# A minibinder interface on glutathione-dependent formaldehyde-activating enzyme

An isoleucine in a helical stretch of the target offered a hydrophobic knob, and around it a 67-residue minibinder brought together its N-terminal loop and its first and third helices. The target was glutathione-dependent formaldehyde-activating enzyme from Gammaproteobacteria, possibly a single domain of it. All structures and binding effects described here were model predictions, and experiments might show otherwise.

Target sequence: MKRTGGCQCGKVRYEVTGEPMQQVFCYCSDCQTRTGGDKWFGIWYHHDNFKFTGEVETKTFTRKGSSGHDVHQHYCPECGVTVCADITIGQFYTIAGPSFDDAESLEPKMAIFTASAPKWAVLPTTIPVFDTFPSNM

Starting binder sequence: GDKDLPPLSEEGASIIIFANFQLYGIPIDPEILAAALKTIMKNKMNAKQAHKFMKKIMEALQKKLQQ

Predicted structure:
Amino acid sequence: MKRTGGCQCGKVRYEVTGEPMQQVFCYCSDCQTRTGGDKWFGIWYHHDNFKFTGEVETKTFTRKGSSGHDVHQHYCPECGVTVCADITIGQFYTIAGPSFDDAESLEPKMAIFTASAPKWAVLPTTIPVFDTFPSNM
Amino acid sequence: GDKDLPPLSEEGASIIIFANFQLYGIPIDPEILAAALKTIMKNKMNAKQAHKFMKKIMEALQKKLQQ
């Protein structure tokens, strides 16, 4: 099974294979700044199950994540949309859920870093919620 | 090479452990997760060592679930 998606202007495209590793609401401050909202809806795929397929290569902006590890944000140089970030230490991409062609079929399975959520955010009540990363698993 | 990578922080190790459970589709077992974290930190594993270690654990768990 394959899913496809891309940036707003259509020049950056990707393809993923199989089911997602996870579907996550992340409320960390980097995710808030990236989206301009309260969270990032990330769809996780292992490096081996993700490839860029479009004619335009992404540009990368690298930040330190909450654990101090590198996070490589991939954005379209034409329209500026961040389509995914490479969580290299974990060997997976977190892909913007709304950037999928069939985004309507996606749904969050957990929420992380909710301790960082802005006061105005309404947290989900029907999925597991974690203050930071799932440390009590 | 692999041995030149820095040892993991607890948070880095947790990301690797969690990612491996998700990749293999194995239900997260808190006891196994805690034991894996303890082992990774005690042995000062780097990221590549930790992924190799977790692969062995995941494969062993798959075999037990089939028995």

The knob was target Ile89. Each candidate was made from, and compared with, the working design, meaning the best design up to that point. Mutations always refer to the binder.

## The first and third helices

Ala19 to Asn, in the first helix, sent predicted binding far below that of the starting design. The alanine methyl had rested against target Phe92, whereas the candidate could not be placed reliably on the target. A larger, polar amide probably fitted poorly against that aromatic ring.

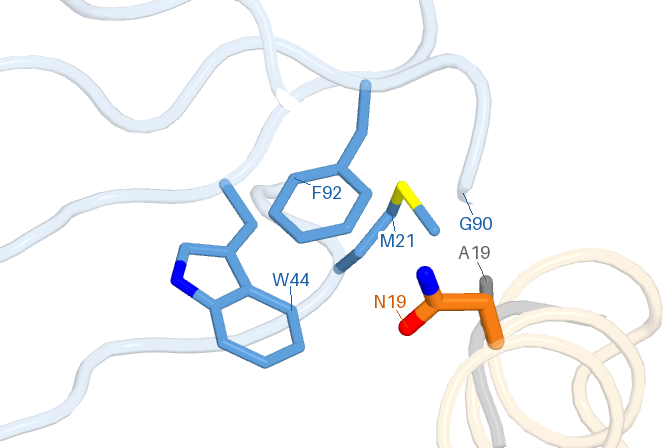
Binder Ala19 to Asn, with the old side chain in gray, the new one in orange, and target Met21, Trp44, Gly90 and Phe92 in blue. The close-ups each come from a single predicted structure, whose polar contacts are dashed; a bond that most other predictions lack is treated as absent in the text.

Versus the working design, the candidate with Phe18 to Met and Ala47 to Ile was predicted to be much the weaker binder. In the first helix, Phe18 had lain against target Trp44, Met110, Phe133 and Pro134, while Ala47 in the third had grazed target Ile89. No dependable complex emerged. Loss of the ring, crowding near the knob, or both could have been responsible.

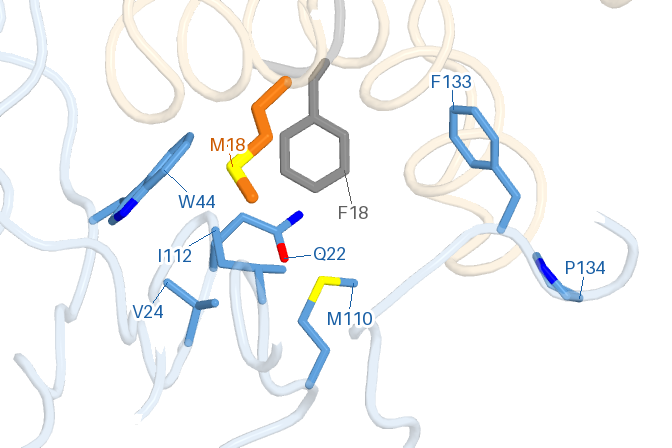
Binder Phe18 to Met among target Trp44, Met110, Phe133 and Pro134.

Against the target, His51 to Thr performed far worse in the model than the working design. From the third helix, the histidine had hydrogen-bonded to the backbone of target Ile89 and contacted target Gly90 and Gln91. The candidate's position was uncertain, plausibly because threonine was too short to replace those interactions.

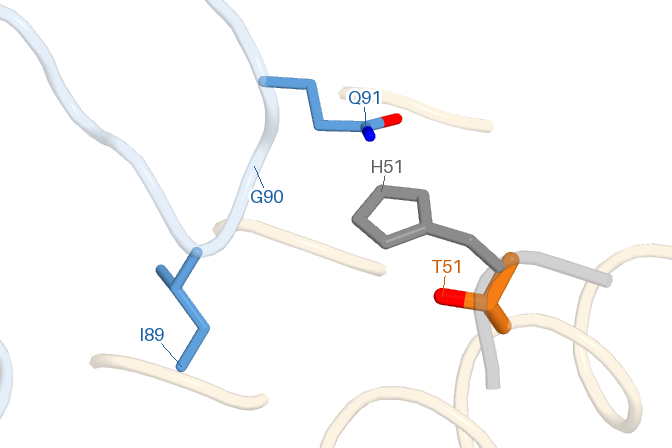
Binder His51 to Thr beside target Ile89, Gly90 and Gln91.

## The knob and its surroundings

With Ile16 to Val and Ile28 to Val, predicted affinity was raised greatly, and this candidate became the working design. In the first helix, Val16 only brushed target Ile89, where isoleucine had packed against it. In the following loop, Val28 settled onto target Met137, which isoleucine had scarcely reached. Binder Leu23 also gained target Met21, while binder Leu8 left the knob. Trimming the side chains may have let the binder seat differently, although neither mutation was tested alone.

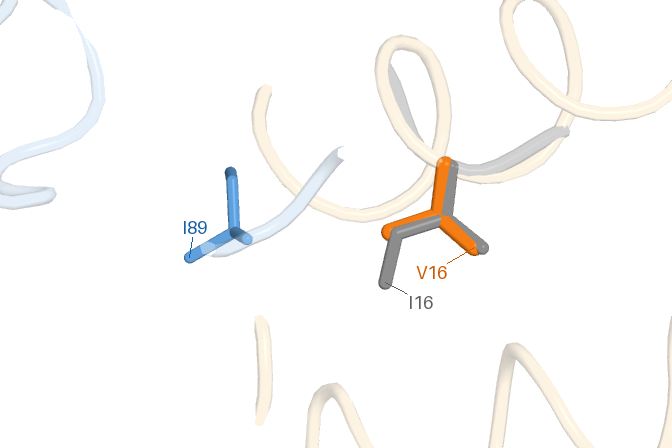
Binder Ile16 to Val next to target Ile89.

Relative to the working design, Gly12 to Asp with Thr39 to Ile was expected to bind worse. Gly12, in the first helix, had only skimmed target Ser67 and Ile89. Aspartate contacted both and hydrogen-bonded to target Ser66, Ser67 and His69. Position 39, in the second helix, made no lasting target contact with either side chain. The new bonds may not have repaid the cost of stripping water from a carboxylate, though an effect of Ile39 on the fold remained possible.

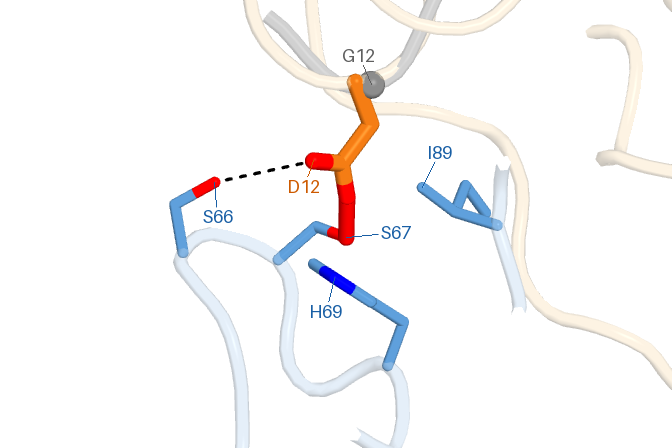
Binder Gly12 to Asp with target Ser66, Ser67, His69 and Ile89.

## The target's strands and serine loop

Gln22 to Arg brought computed binding sharply down from the working design. This first-helix glutamine had leaned on target Met21 and hydrogen-bonded to target Gln22. Arginine still touched target Met21 but bonded to its backbone instead. Binder Leu23 lost target Met21 and binder Ala47 lost the knob, despite gains by binder Leu8, Ser14 and Val16. The long, charged side chain may have shifted the helix unfavorably.

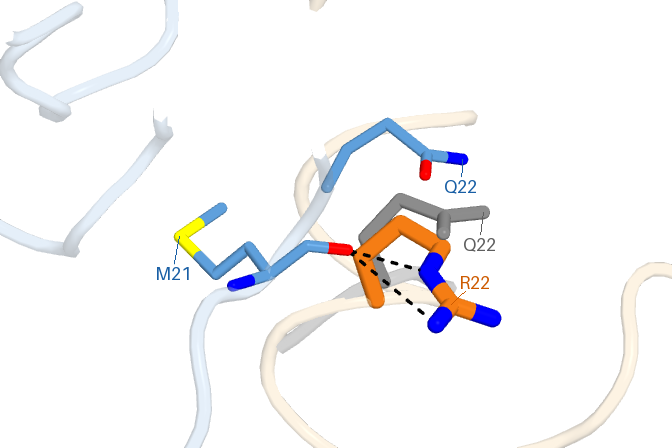
Binder Gln22 to Arg against target Met21 and Gln22.

The candidate combining Gly12 to Asp and Leu23 to Tyr was predicted to be a weaker binder than the working design. Asp12 again formed hydrogen bonds, here to target Ser67 and His69. Farther along the helix, Tyr23 kept leucine's contact with target His46 but exchanged target Met21 for a hydrogen bond to target Asp48. Additional polar bonds again brought no net benefit, and either mutation could have carried the cost.

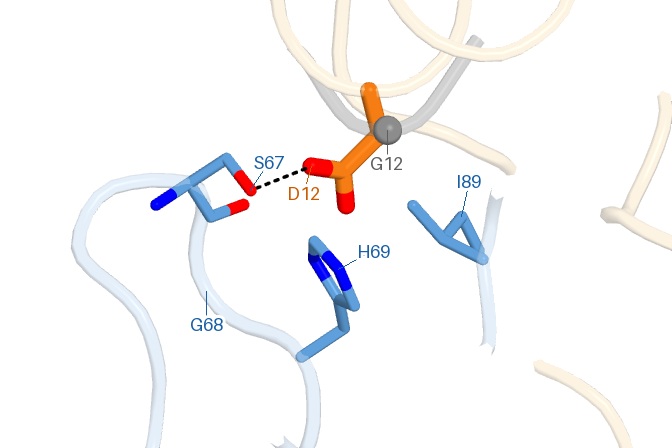
Binder Gly12 to Asp near target Ser67, Gly68, His69 and Ile89.

Gln22 to Ile with Ala47 to Leu performed far worse than the working design in the predictions. Binder Gln22 had engaged target Met21 and Gln22, and Ala47 now sat against target Ile89, but the candidate had no well-defined binding mode. Isoleucine could not supply the amide's hydrogen bond, and leucine may have been too bulky beside the knob.

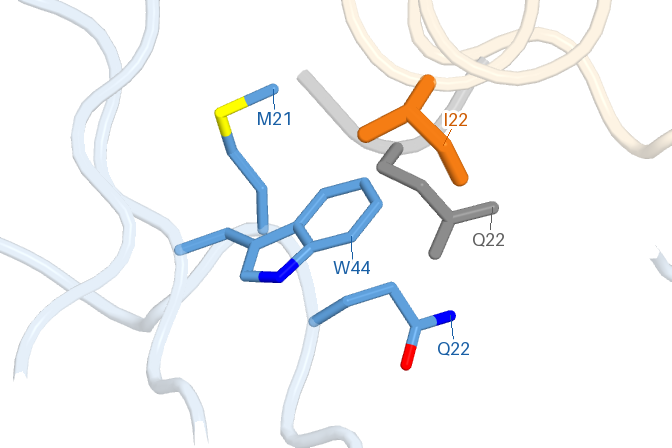
Binder Gln22 to Ile beside target Met21, Gln22 and Trp44.

With Gln22 to Phe and Leu65 to Arg, modelled affinity was raised, and both mutations entered the working design. Phenylalanine gave up the hydrogen bond but spread across target Met21, Gln22, Trp44 and Met110, taking over the last two from binder Phe18. Binder Ile15 gained target Phe92. Position 65, in the third helix, had no persistent target contact before or after, so the ring's broad packing was the likelier cause.

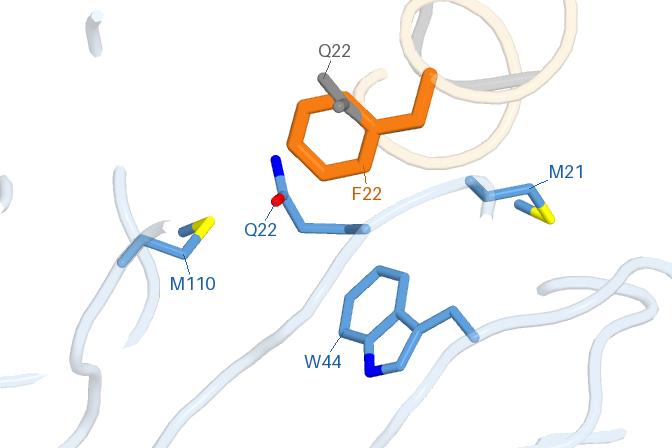
Binder Gln22 to Phe among target Met21, Gln22, Trp44 and Met110.

Relative to this working design, Gly12 to Asp with Phe22 to Gln was expected to bind much worse. Glutamine recovered its bond to target Gln22 and ceded target Trp44 and Met110 to binder Phe18. Asp12 bonded to target Ser67 and His69, while binder Glu11 lost its packing against target Ser66 and Ser67. The adjacent carboxylates may have competed for that loop.

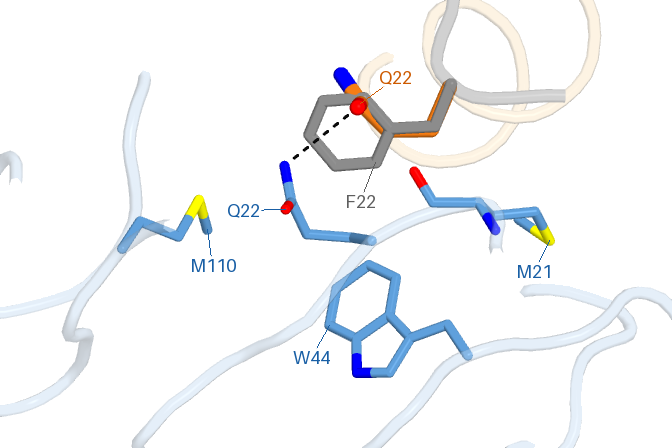
Binder Phe22 to Gln with target Met21, Gln22, Trp44 and Met110.

Val16 to Tyr together with His51 to Leu left predicted binding far below the working design, with no credible placement on the target. Leucine could not reproduce the histidine's bond to the backbone of target Ile89, and tyrosine put a large ring where valine had only brushed that residue. The result echoed the threonine mutation at position 51, but crowding by Tyr16 could also have contributed.

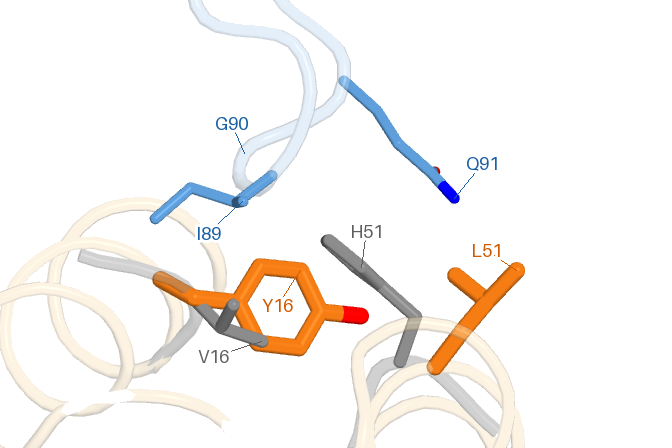
Binder His51 to Leu and Val16 to Tyr, laid onto the earlier design's pose, with target Ile89, Gly90 and Gln91.

Versus the working design, Phe22 to Gln alone was predicted to give the weaker binder. Position 22 again traded target Trp44 and Met110 for a hydrogen bond to target Gln22. Binder Ile15 lost target Phe92, and binder Glu11 lost target Ser66. Because Arg65 was retained, this candidate isolated the benefit of phenylalanine. Its loss was also milder than when Asp12 accompanied it, suggesting that the aspartate carried its own penalty.

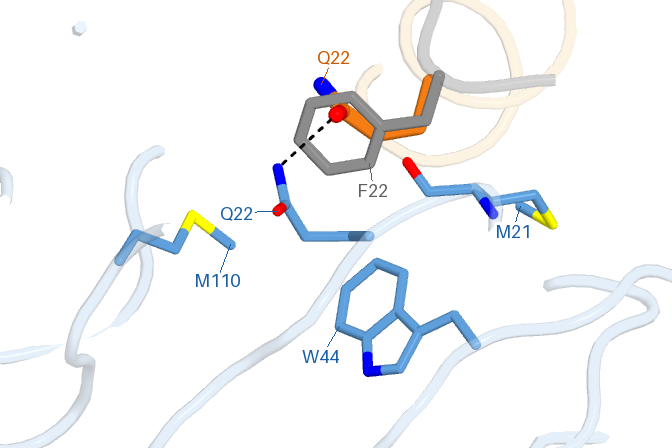
Binder Phe22 to Gln facing target Met21, Gln22, Trp44 and Met110.

## Along the first helix

Ser14 to Ala with Ile15 to Asn performed far worse in the model than the working design. Ser14 had touched target Phe133, and Ile15 had nestled among target Ile89, Phe92 and Phe133. The candidate yielded no trustworthy complex. An amide in that hydrophobic pocket seemed the more likely fault, although the mutations were not separated.

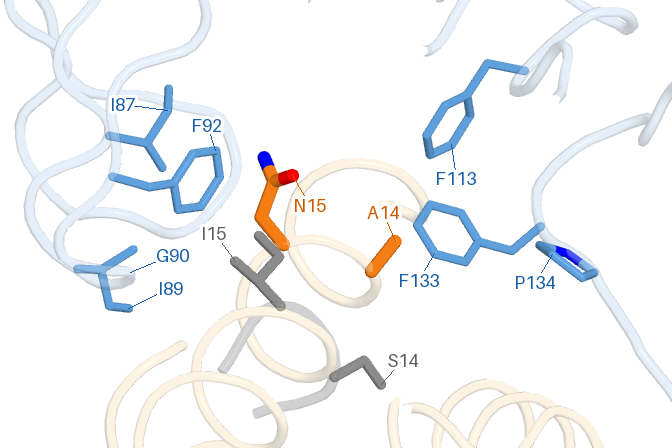
Binder Ile15 to Asn and Ser14 to Ala near target Ile87, Ile89, Phe92 and Phe133.

With Ile15 to Met, computed affinity was greatly lowered relative to the working design. Methionine still reached target Ile89, Phe92 and Phe133, so its own contacts did not explain the loss. Around it, binder Glu11, Ser14 and Ala47 lost their packing against target Ser67, Phe133 and Ile89, respectively. The pocket apparently favored the shape of isoleucine over a longer, more flexible hydrophobic chain.

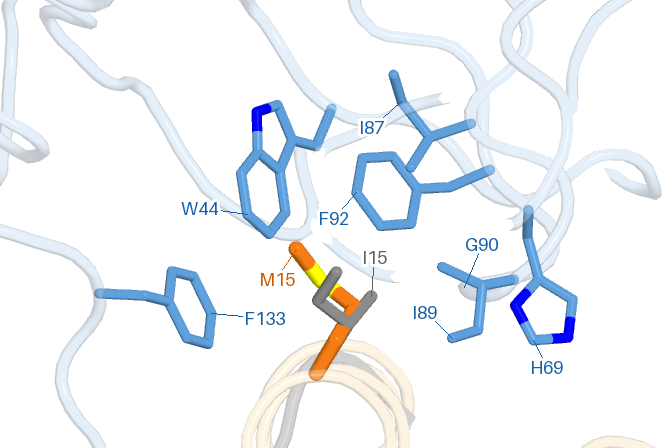
Binder Ile15 to Met among target Trp44, Ile87, Ile89, Phe92 and Phe133.

Glu11 to Asp with Ile15 to Thr was expected to bind much worse than the working design, and its orientation on the target was unresolved. Glu11 had hydrogen-bonded to target Ser66 and lain against target Ser67, which the shorter aspartate might not reach. Threonine kept isoleucine's branching but offered less bulk and a hydroxyl to the pocket at target Phe92. Either change could have mattered.

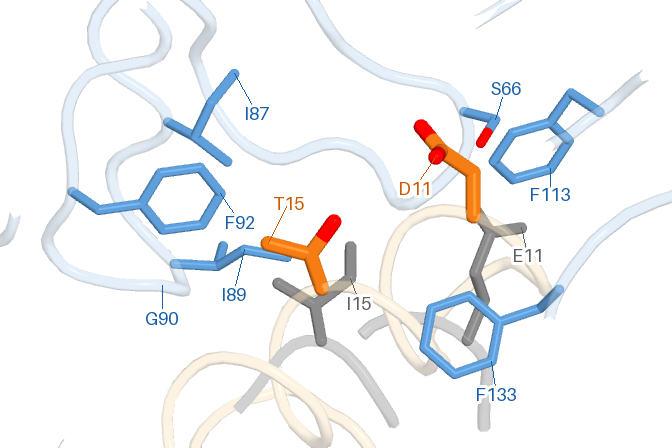
Binder Ile15 to Thr and Glu11 to Asp with target Ser66, Ile89, Phe92 and Phe133.

Glu11 to Leu with Ser14 to Ala took predicted binding steeply down from the working design. No reliable binding mode remained, even with Ile15 intact. Leucine could not make glutamate's hydrogen bond to target Ser66, and alanine presented less surface than serine to target Phe133, but their shares of the loss were unknown.

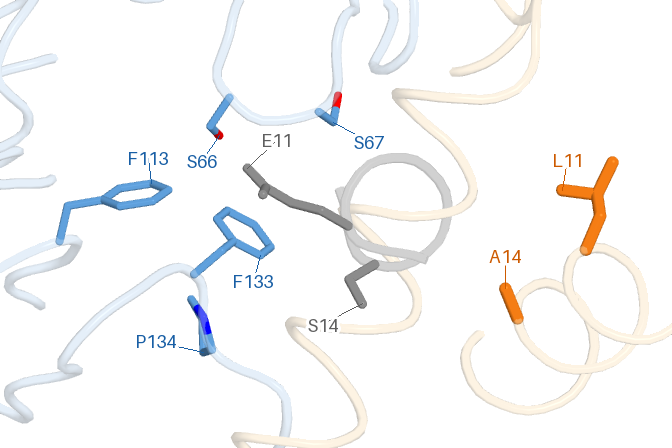
Binder Glu11 to Leu and Ser14 to Ala, laid onto the earlier design's pose, with target Ser66, Ser67 and Phe133.

Versus the working design, Ser14 to Arg was predicted to give the stronger binder, and it was carried forward. Like serine, arginine contacted target Phe133. Elsewhere, the backbone of binder Ser9 gained a hydrogen bond to target His69, binder Glu11 bonded to the backbone of target Ser67, and binder Phe22 reached target Met137. Arginine may have covered the aromatic ring more fully, perhaps through a cation–π interaction, and steadied the helix against the target.

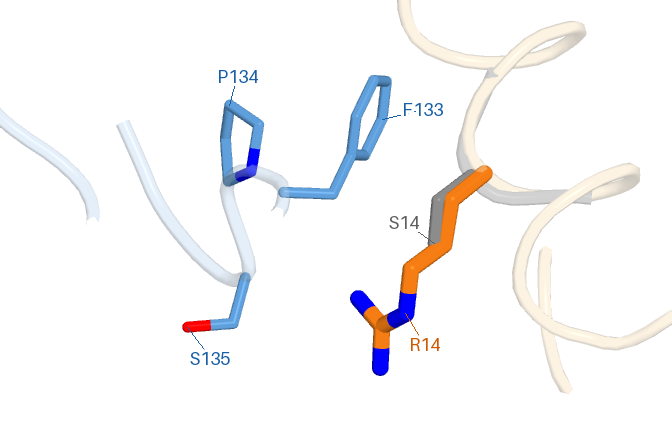
Binder Ser14 to Arg beside target Phe133, Pro134 and Ser135.

Against the target, Phe22 to Ile with Leu23 to Val was modelled to perform far worse than the working design. Phe22 had spanned target Met21, Gln22, Trp44, Met110 and Met137, and Leu23 had covered target Met21 and His46. The candidate could not be positioned with confidence. Both replacements were smaller and β-branched, so they may have left this surface poorly covered or weakened the helix.

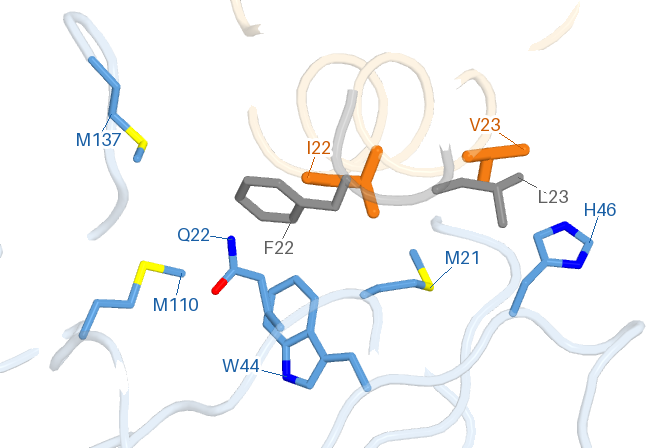
Binder Phe22 to Ile and Leu23 to Val with target Met21, Gln22, Trp44, His46, Met110 and Met137.

## The whole interface

The best design overall carried Ser14 to Arg, Ile16 to Val, Gln22 to Phe, Ile28 to Val and Leu65 to Arg. It was predicted to bind far better than the starting design, and its interface was modelled with confidence.

Final binder sequence: GDKDLPPLSEEGARIVIFANFFLYGIPVDPEILAAALKTIMKNKMNAKQAHKFMKKIMEALQKKRQQ

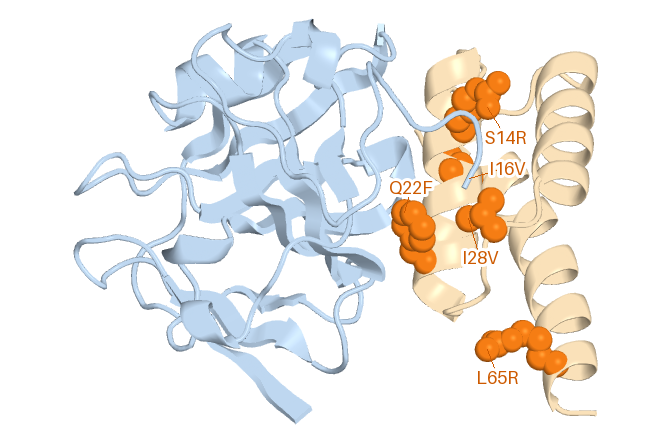
The final complex, with the target in pale blue, the binder in pale orange and side chains that differ from the start as orange spheres.

The predictions favored a first helix with a closely fitted hydrophobic face. Binder Ile15 lay among target Ile89, Phe92 and Phe133, with a small Ala19 against target Phe92. Aromatic rings suited binder position 18, against target Phe133 and Pro134, and position 22, over target Met21, Trp44 and Met110. Binder Leu23 extended this face to target His46, arginine was preferred to serine at position 14, and valines at 16 and 28 were favored as a pair. Polar anchors came from binder His51, at the backbone of the knob, and from binder Ser9 and Glu11, at the target's serine loop.

The predictions disfavored aspartate at binder position 12 despite its hydrogen bonds, along with methionine or polar residues at 15, asparagine at 19, arginine at 22 and replacement of His51. Paired mutations also argued, less conclusively, against isoleucine at 22, bulk at 16 or 47, and changes to Glu11, Phe18 or Leu23.